The starting design was a nanobody (VHH) of 117 residues, set against a largely helical face of its target, an HPr domain-containing protein.

Target sequence: MKTVQISLNSIDKVKSFVNAISQFEFDFDLISGRYVIDAKSIMGIFSLDLSKPIDLAIHAESEVDEIMEALKPYLV

Starting nanobody: EVQLVESGGGLVQPGRSLTLSCAASGFTVRLAAMGWYRQAPGKQRELVAAIRGDRIMYADSVKGRFTISRDNAKNSIYLQMNSLRPEDTALYYCAAIPREDLSRVYWGQGTQVTVSS

Predicted structure:
Amino acid sequence: MKTVQISLNSIDKVKSFVNAISQFEFDFDLISGRYVIDAKSIMGIFSLDLSKPIDLAIHAESEVDEIMEALKPYLV
Amino acid sequence: EVQLVESGGGLVQPGRSLTLSCAASGFTVRLAAMGWYRQAPGKQRELVAAIRGDRIMYADSVKGRFTISRDNAKNSIYLQMNSLRPEDTALYYCAAIPREDLSRVYWGQGTQVTVSS
Repeated sequence: MKTVQISLNSIDKVKSFVNAISQFEFDFDLISGRYVIDAKSIMGIFSLDLSKPIDLAIHAESEVDEIMEALKPYLV
Repeated sequence: EVQLVESGGGLVQPGRSLTLSCAASGFTVRLAAMGWYRQAPGKQRELVAAIRGDRIMYADSVKGRFTISRDNAKNSIYLQMNSLRPEDTALYYCAAIPREDLSRVYWGQGTQVTVSS
């Protein structure tokens, strides 16, 4: 499991982020305080405070370089 | 107890309009992430529209035709569906993530919308 910090502070970023990670078959979680939210769920993302960076947990054991490249626009 | 009750579904001809309603109890819709999903036969449930605070998002397939709104006094959300097409045929669900527990999504029972000539 790898954790990175991302920013999703606009609706366009939310849409493009979900599209980007949905191309991978692995699980992704957003971590906000004590909550663990499915990062592929737009409703789940909407429930978070998007004005601040959010931790993303990446549950992948392969394709990590491809995943990190896809995440570049959102990394903090 | 959190409850979501949808209403307003029905059978309509292409090009017509329908308004779906979702009455919420057990939490305040003003503070919640609220949304409409739909599920057509043989397909996965997909987000149609979502609202939280002043932020609204629509699926590309419905943008410009559907409008989500919230009435805080009635603790309800709505989906105005204009220019309905046969591909909009689905079971429509209200969904909520109350501010009190972000780890849980609540679902209504669904209301059927059928667009057929």

All structures and binding outcomes described here were computed, not measured. Residues are numbered sequentially along each chain, without an antibody numbering scheme.

In the starting model, the binder's Ala33 in CDR1 and Ala50, Arg52, Arg55 and Met57 in CDR2 gathered around target Phe46. In CDR3, Ile97, Leu102 and Ser103 together covered target Met43, Ser47 and Tyr35. The framework also took part: its Tyr37 met target Met43, its Leu47 met target Ile42, and its Asp60 formed a salt bridge with target Lys15. Each variant was made from the best design so far, called the reference, and compared with it.

## Variant 1: R55L

Arg55 in the binder's CDR2 lay against target Ile11, Phe46 and Leu50. Swapping it for leucine was predicted to be advantageous, and the variant became the reference. Leu55 kept its contacts with target Ile11 and Phe46, though not Leu50. A compact hydrocarbon probably suited this greasy patch better than a long, charged side chain.

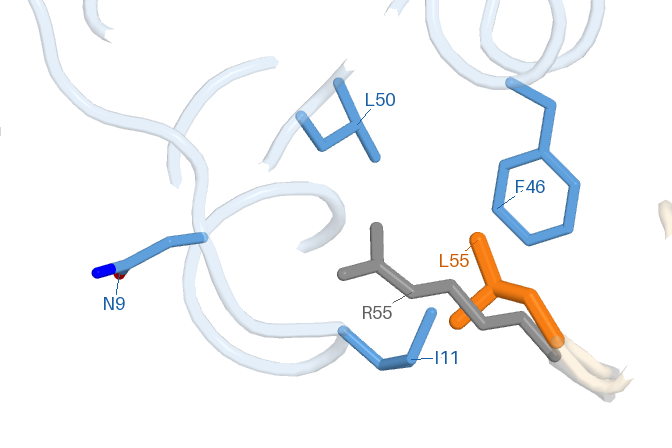
R55L beside target Ile11, Phe46 and Leu50, with the old side chain in gray, the new one in orange and target residues in blue. The close-ups each come from a single predicted structure, whose polar contacts are dashed; the discussion ignores those that don't recur across predictions.

## Variant 2: L102Q

Glutamine replaced the binder's Leu102, a CDR3 residue resting on target Tyr35 and Ser47. The swap was predicted to be damaging. Gln102 stayed against Tyr35 but exchanged its packing with Ser47 for a hydrogen bond to that residue's backbone. An amide must shed water to enter an interface, and the new bond may not have repaid that cost.

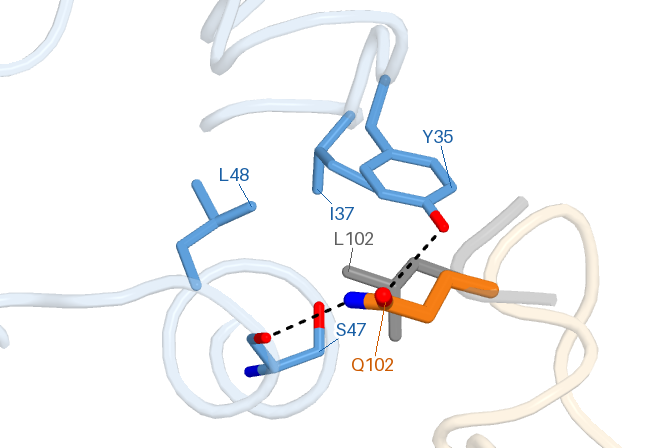
L102Q with target Tyr35, Ile37, Ser47 and Leu48.

## Variant 3: G35R

The binder's Gly35, in CDR1, only grazed target Met43. Arginine here was predicted to be severely damaging. No reliable binding arrangement emerged, so the reason is uncertain, but a site that held no side chain may have lacked room for a large, charged one.

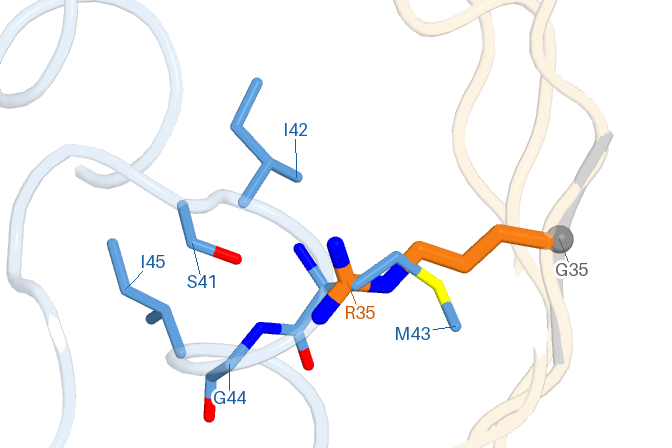
G35R overlaid on the reference pose, near target Ile42, Met43 and Gly44.

## Variant 4: I97T

This swap put threonine in place of the binder's Ile97, which spanned target Met43 and Ser47 from CDR3. The predicted effect was damaging. Thr97 still met Ser47 but lost Met43. Threonine branches like isoleucine but is shorter and polar, so the result suggested that nonpolar contact with the methionine mattered.

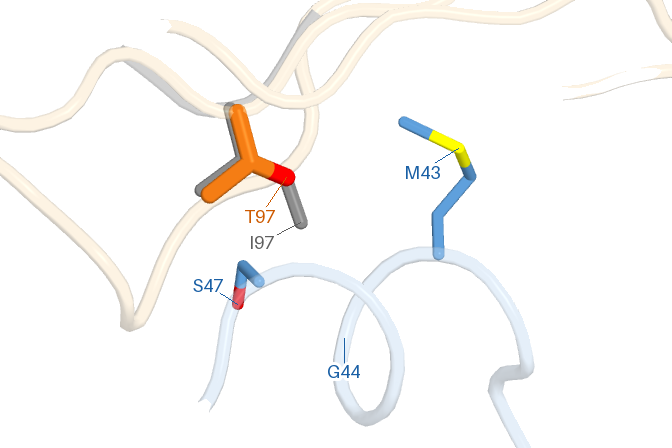
I97T with target Met43, Gly44 and Ser47.

## Variant 5: I97V and L102Y

Two CDR3 residues changed together: Ile97, against target Met43 and Ser47, became valine, and Leu102, against target Tyr35 and Ser47, became tyrosine. The pair was predicted to be damaging. Val97 kept its partners, whereas Tyr102 lost Serine 47 of the target, a possible cause of the decline. Binder Lys63 also no longer sat near the like charge of target Lys15, but any relief was apparently insufficient.

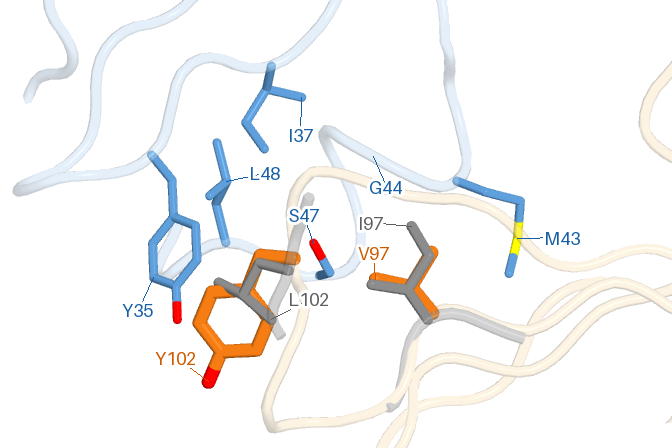
I97V and L102Y with target Tyr35, Met43 and Ser47.

## Variant 6: G35D and A50F

Aspartate replaced binder Gly35, at the edge of target Met43, while phenylalanine replaced Ala50, which touched target Phe46 from CDR2. In the prediction this was highly damaging, and the nanobody could not be placed with confidence. A buried charge or a crowding ring could each have been responsible.

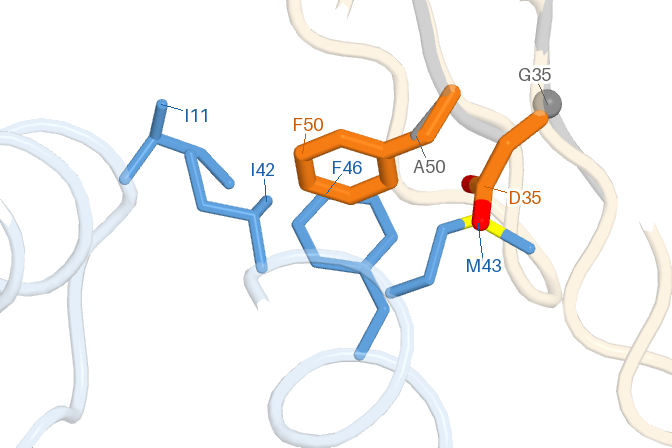
G35D and A50F overlaid on the reference pose, with target Ile42, Met43 and Phe46.

## Variant 7: I56R

Ile56 in CDR2 made only glancing contact with target Ile11 and Phe46. Its swap to arginine was predicted to be tolerated, with no clear change, and the reference stayed. Arg56 was just as peripheral, although binder Leu47 gained contact with target Met43. A side chain so little involved could probably keep its charge in water.

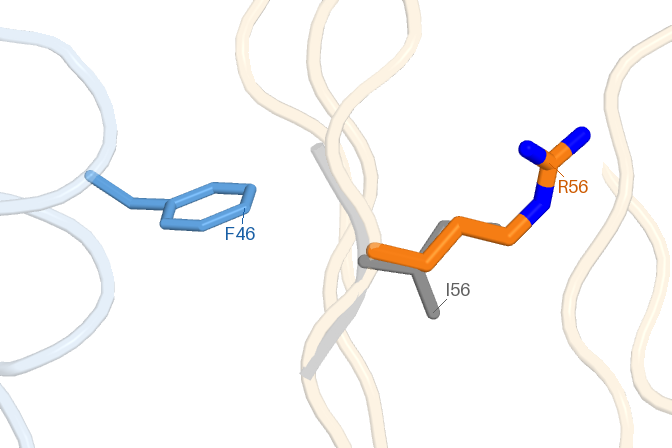
I56R near target Phe46.

## Variant 8: L55T and I97L

The binder's Leu55, against target Ile11 and Phe46, became threonine, and its Ile97, against target Met43 and Ser47, became leucine. Together the swaps were predicted to be damaging. The model was too uncertain to give contacts. Less nonpolar surface at position 55 or shifted branching at position 97 might have loosened the fit.

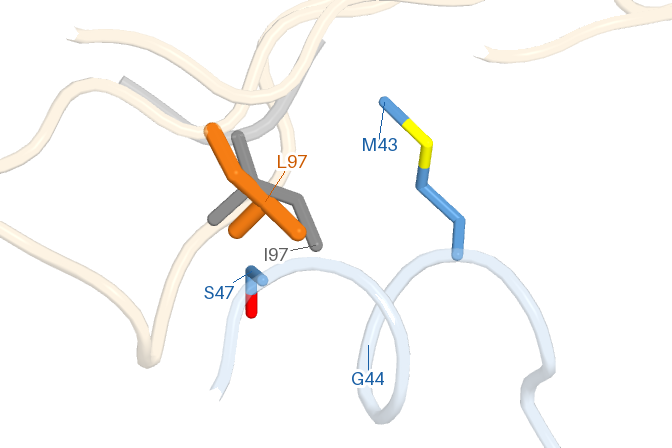
I97L with target Met43, Gly44 and Ser47.

## Variant 9: A96M

Methionine was placed at the binder's Ala96, a CDR3 residue that just brushed target Met43. This came out as damaging in the prediction. Met96 found no lasting contact with the target, and binder Lys63 moved away from target Lys15. These contacts did not explain the loss.

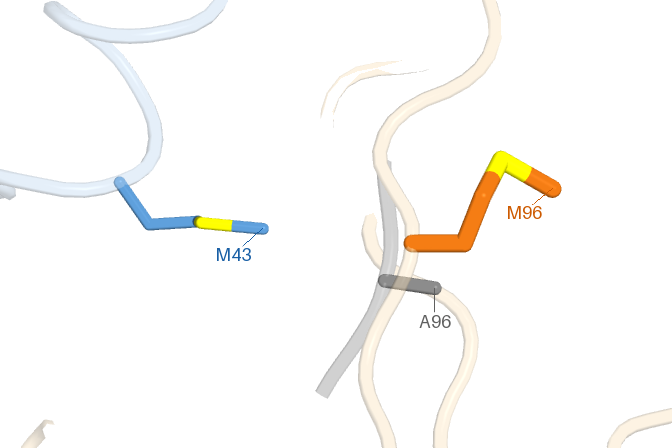
A96M near target Met43.

## Variant 10: L102Y

Here tyrosine alone replaced the binder's Leu102, the neighbor of target Tyr35 and Ser47. The single swap was predicted to be damaging, so it could have accounted for variant 5 without any harm from valine. Tyr102 retained only Tyr35. Both glutamine and tyrosine had given up packing against target Ser47, suggesting that leucine's shape fitted this spot better.

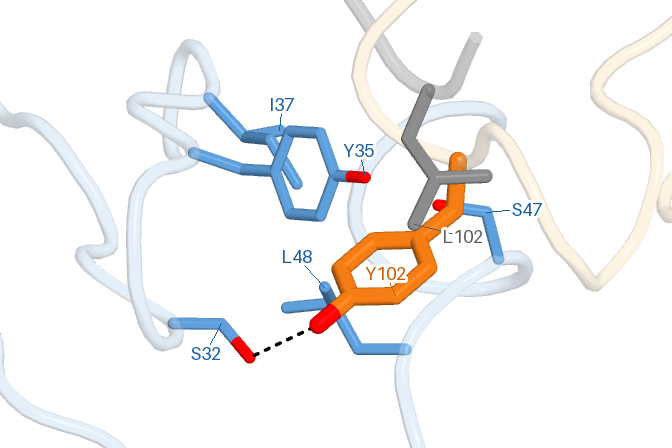
L102Y with target Tyr35, Ile37, Ser47 and Leu48.

## Variant 11: I97L and S103W

Within CDR3, leucine replaced Ile97, which lay on target Met43 and Ser47, and tryptophan replaced Ser103, which in the reference only skimmed target Tyr35. The combination was predicted to be severely damaging and yielded no dependable complex. Both variants carrying Leu97 had now fared poorly, but neither isolated it, and the bulky tryptophan could also have disturbed the loop.

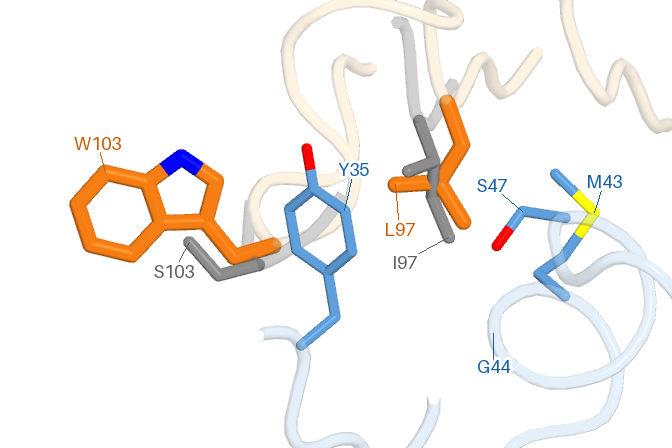
I97L and S103W with target Tyr35, Met43 and Ser47.

## Variant 12: A50T

The binder's Ala50 presented its methyl group to target Phe46. Threonine in its place was predicted to be damaging. Thr50 still touched the ring, and binder Ala95 gained contact with target Met43, so no lost contact explained the result. Perhaps a branched, polar side chain sat less comfortably so close to the ring.

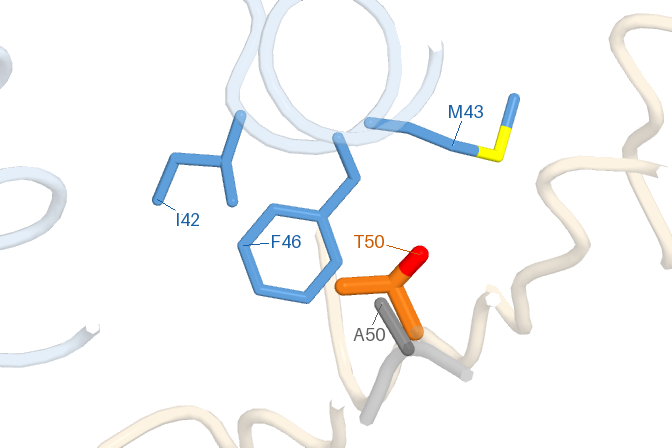
A50T with target Ile42, Met43 and Phe46.

## Variant 13: I97W

Tryptophan took the place of binder Ile97, over target Met43 and Ser47. A strongly damaging effect was predicted, with no trustworthy placement of the nanobody. The double ring was probably too large. Taken with the threonine result, this pointed to a site that favored a medium-sized nonpolar residue.

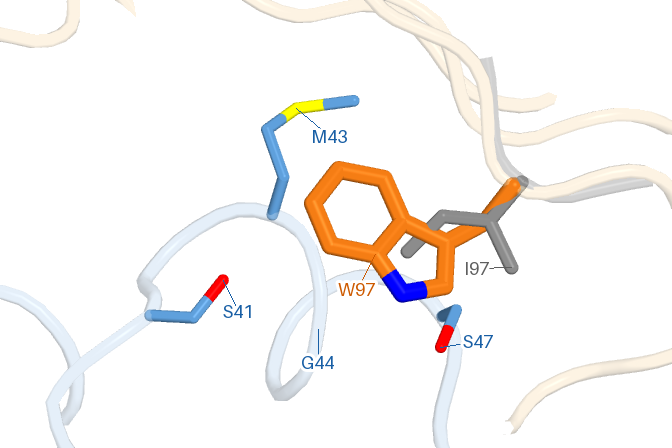
I97W with target Ser41, Met43, Gly44 and Ser47.

## Variant 14: M34I and I56V

Met34 in CDR1, marginally in touch with target Met43, became isoleucine, while Ile56 in CDR2, on the fringe of target Ile11 and Phe46, became valine. The swaps were predicted to be tolerated, with little net effect, and were not carried forward. Ile34 still grazed Met43, and Val56 grazed only Phe46. Binder Ala50 gained contact with target Met43, and binder Lys63 drew away from target Lys15. Conservative swaps at such peripheral sites seemed to matter little.

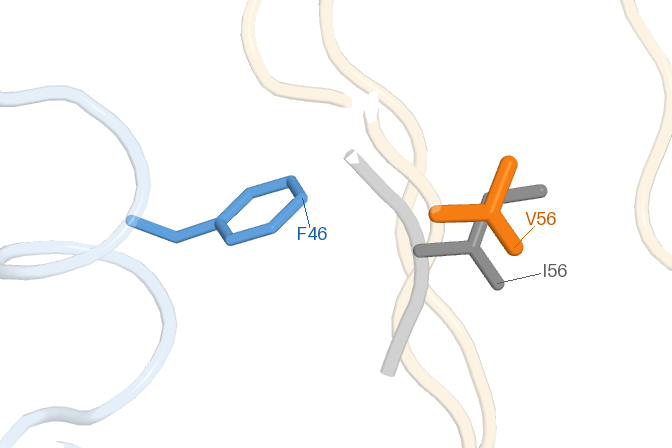
I56V near target Phe46.

## Variant 15: M57G and L102D

The binder's Met57 stretched across target Ile11, Lys15, Ile42 and Phe46, and its Leu102 met target Tyr35 and Ser47. Changing them to glycine and aspartate, respectively, was predicted to be highly damaging. No convincing complex remained. Stripping nonpolar surface from CDR2 and CDR3 at once was the likely cause, though the share of each was unknown.

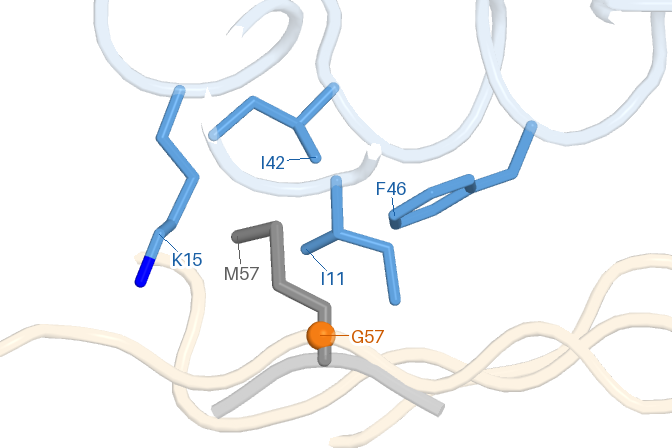
M57G with target Ile11, Lys15, Ile42 and Phe46.

## Variant 16: R52K and M57L

In CDR2, lysine replaced Arg52, which leaned on target Phe46 and hydrogen-bonded to the backbone of target Phe46 and Leu48. Leucine replaced Met57, which touched target Ile11, Lys15, Ile42 and Phe46. The pair was predicted to be advantageous, and both swaps joined Leu55 in the reference.

Lys52 stayed against the ring and bonded to the backbone of target Phe46 and Ser47. Leu57 covered target Ile11, Ile42 and Phe46, and binder Ser103 settled against target Tyr35. Lysine's amino group may have suited the backbone carbonyls, or the less flexible leucine may have filled the nonpolar patch at lower cost. Neither swap was tested alone.

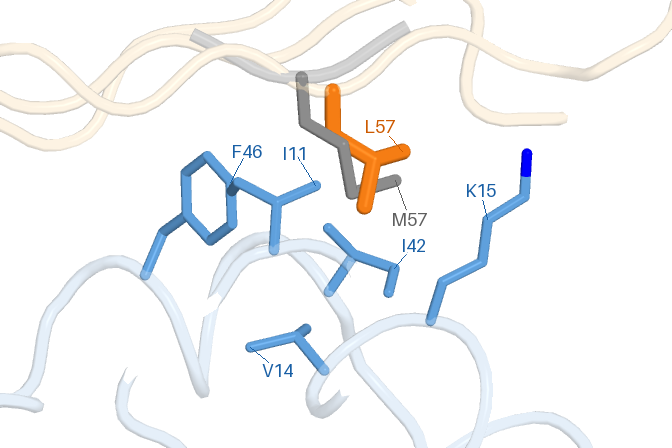
M57L with target Ile11, Lys15, Ile42 and Phe46.

## Variant 17: M34T and L57R

Threonine replaced binder Met34, which lightly touched target Met43, and arginine replaced the new Leu57, which lay among target Ile11, Ile42 and Phe46. This variant was predicted to be severely damaging, and its position on the target was unresolved. Arginine would have brought a positive charge into a nonpolar patch near target Lys15. However, position 34 usually faces a nanobody's core, so threonine might also have unsettled the fold.

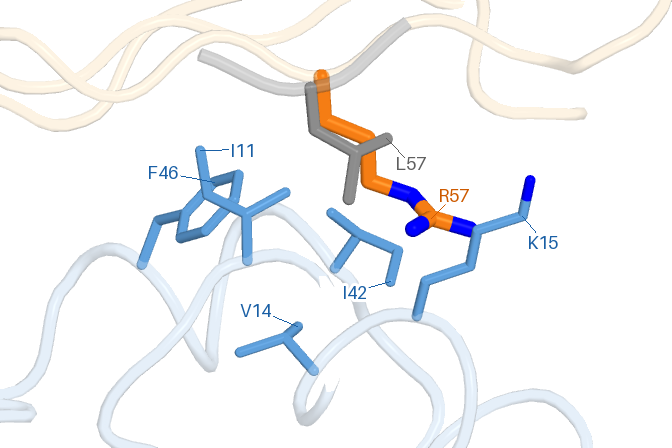
L57R with target Ile11, Lys15, Ile42 and Phe46.

## Variant 18: V105Q

Val105 in CDR3 had no consistent contact with the target. A swap to glutamine was predicted to be advantageous and was carried into the reference. Gln105 reached target Met43. Its extra length probably let it cover more of the methionine while its amide remained accessible to water.

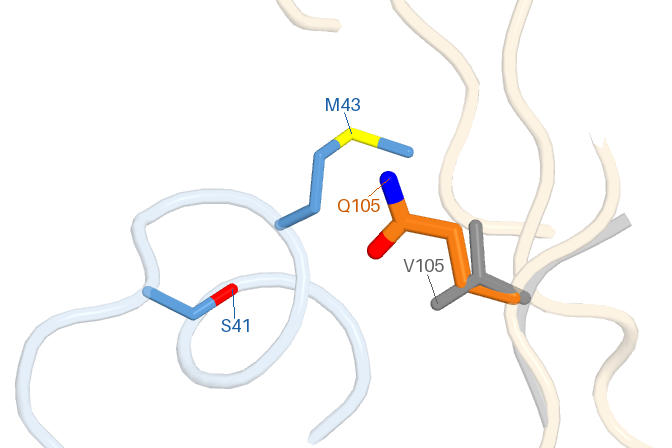
V105Q with target Ser41 and Met43.

## Variant 19: K52E

Glutamate replaced the binder's Lys52, which rested on target Phe46 and hydrogen-bonded to the backbone of target Phe46 and Ser47. The charge reversal was predicted to be strongly damaging, and it left no reliable pose. Arginine and lysine can both donate hydrogen bonds to carbonyl oxygens. A charged glutamate cannot, and would probably have been repelled by them.

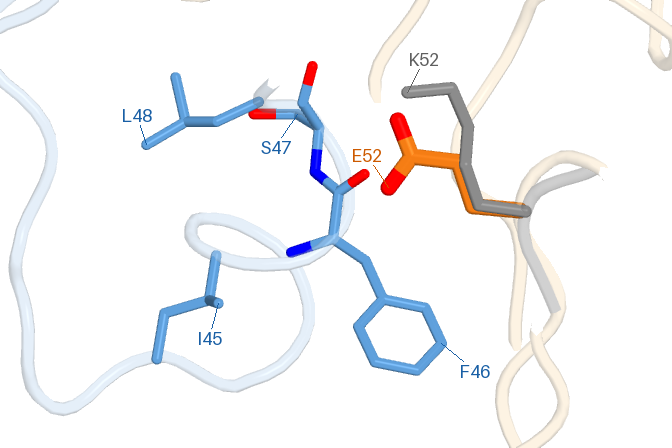
K52E overlaid on the reference pose, with target Phe46, Ser47 and Leu48.

## The resulting design

The best design overall was variant 18, which carried R52K, R55L, M57L and V105Q. Relative to the start, this set of swaps was predicted to be strongly advantageous.

Final nanobody: EVQLVESGGGLVQPGRSLTLSCAASGFTVRLAAMGWYRQAPGKQRELVAAIKGDLILYADSVKGRFTISRDNAKNSIYLQMNSLRPEDTALYYCAAIPREDLSRQYWGQGTQVTVSS

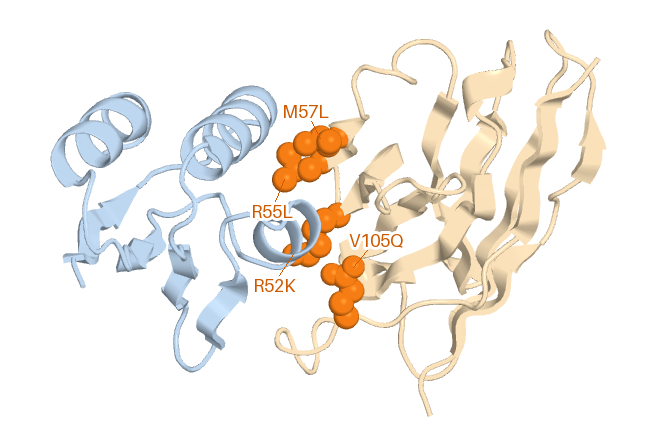
The whole final complex, with the target in pale blue, the binder in pale orange and the side chains that differ from the start as orange spheres.

## What this target wants from a binder

The predictions favored a close nonpolar fit around target Ile11, Ile42 and Phe46, supplied by leucines at binder positions 55 and 57, small alanines at 33 and 50, and framework Leu47. Beside them, position 52 did best with a positively charged hydrogen-bond donor facing the target backbone. In the final model, target Lys15 formed a salt bridge with binder Asp60 and a hydrogen bond with the backbone of binder Tyr58, although neither position was varied.

Around target Met43, Ser47 and Tyr35, the predictions favored the binder's medium-sized aliphatic Ile97 and Leu102, with Gln105 long enough to join framework Tyr37 on the methionine. Binder position 56 was permissive.

The predictions argued against a negative charge at binder position 52, polar or aromatic replacements at 97 and 102, and larger side chains at 35, 50 and 96. On the weaker evidence of paired swaps, they also disfavored removing the side chain at 57 or giving it a positive charge.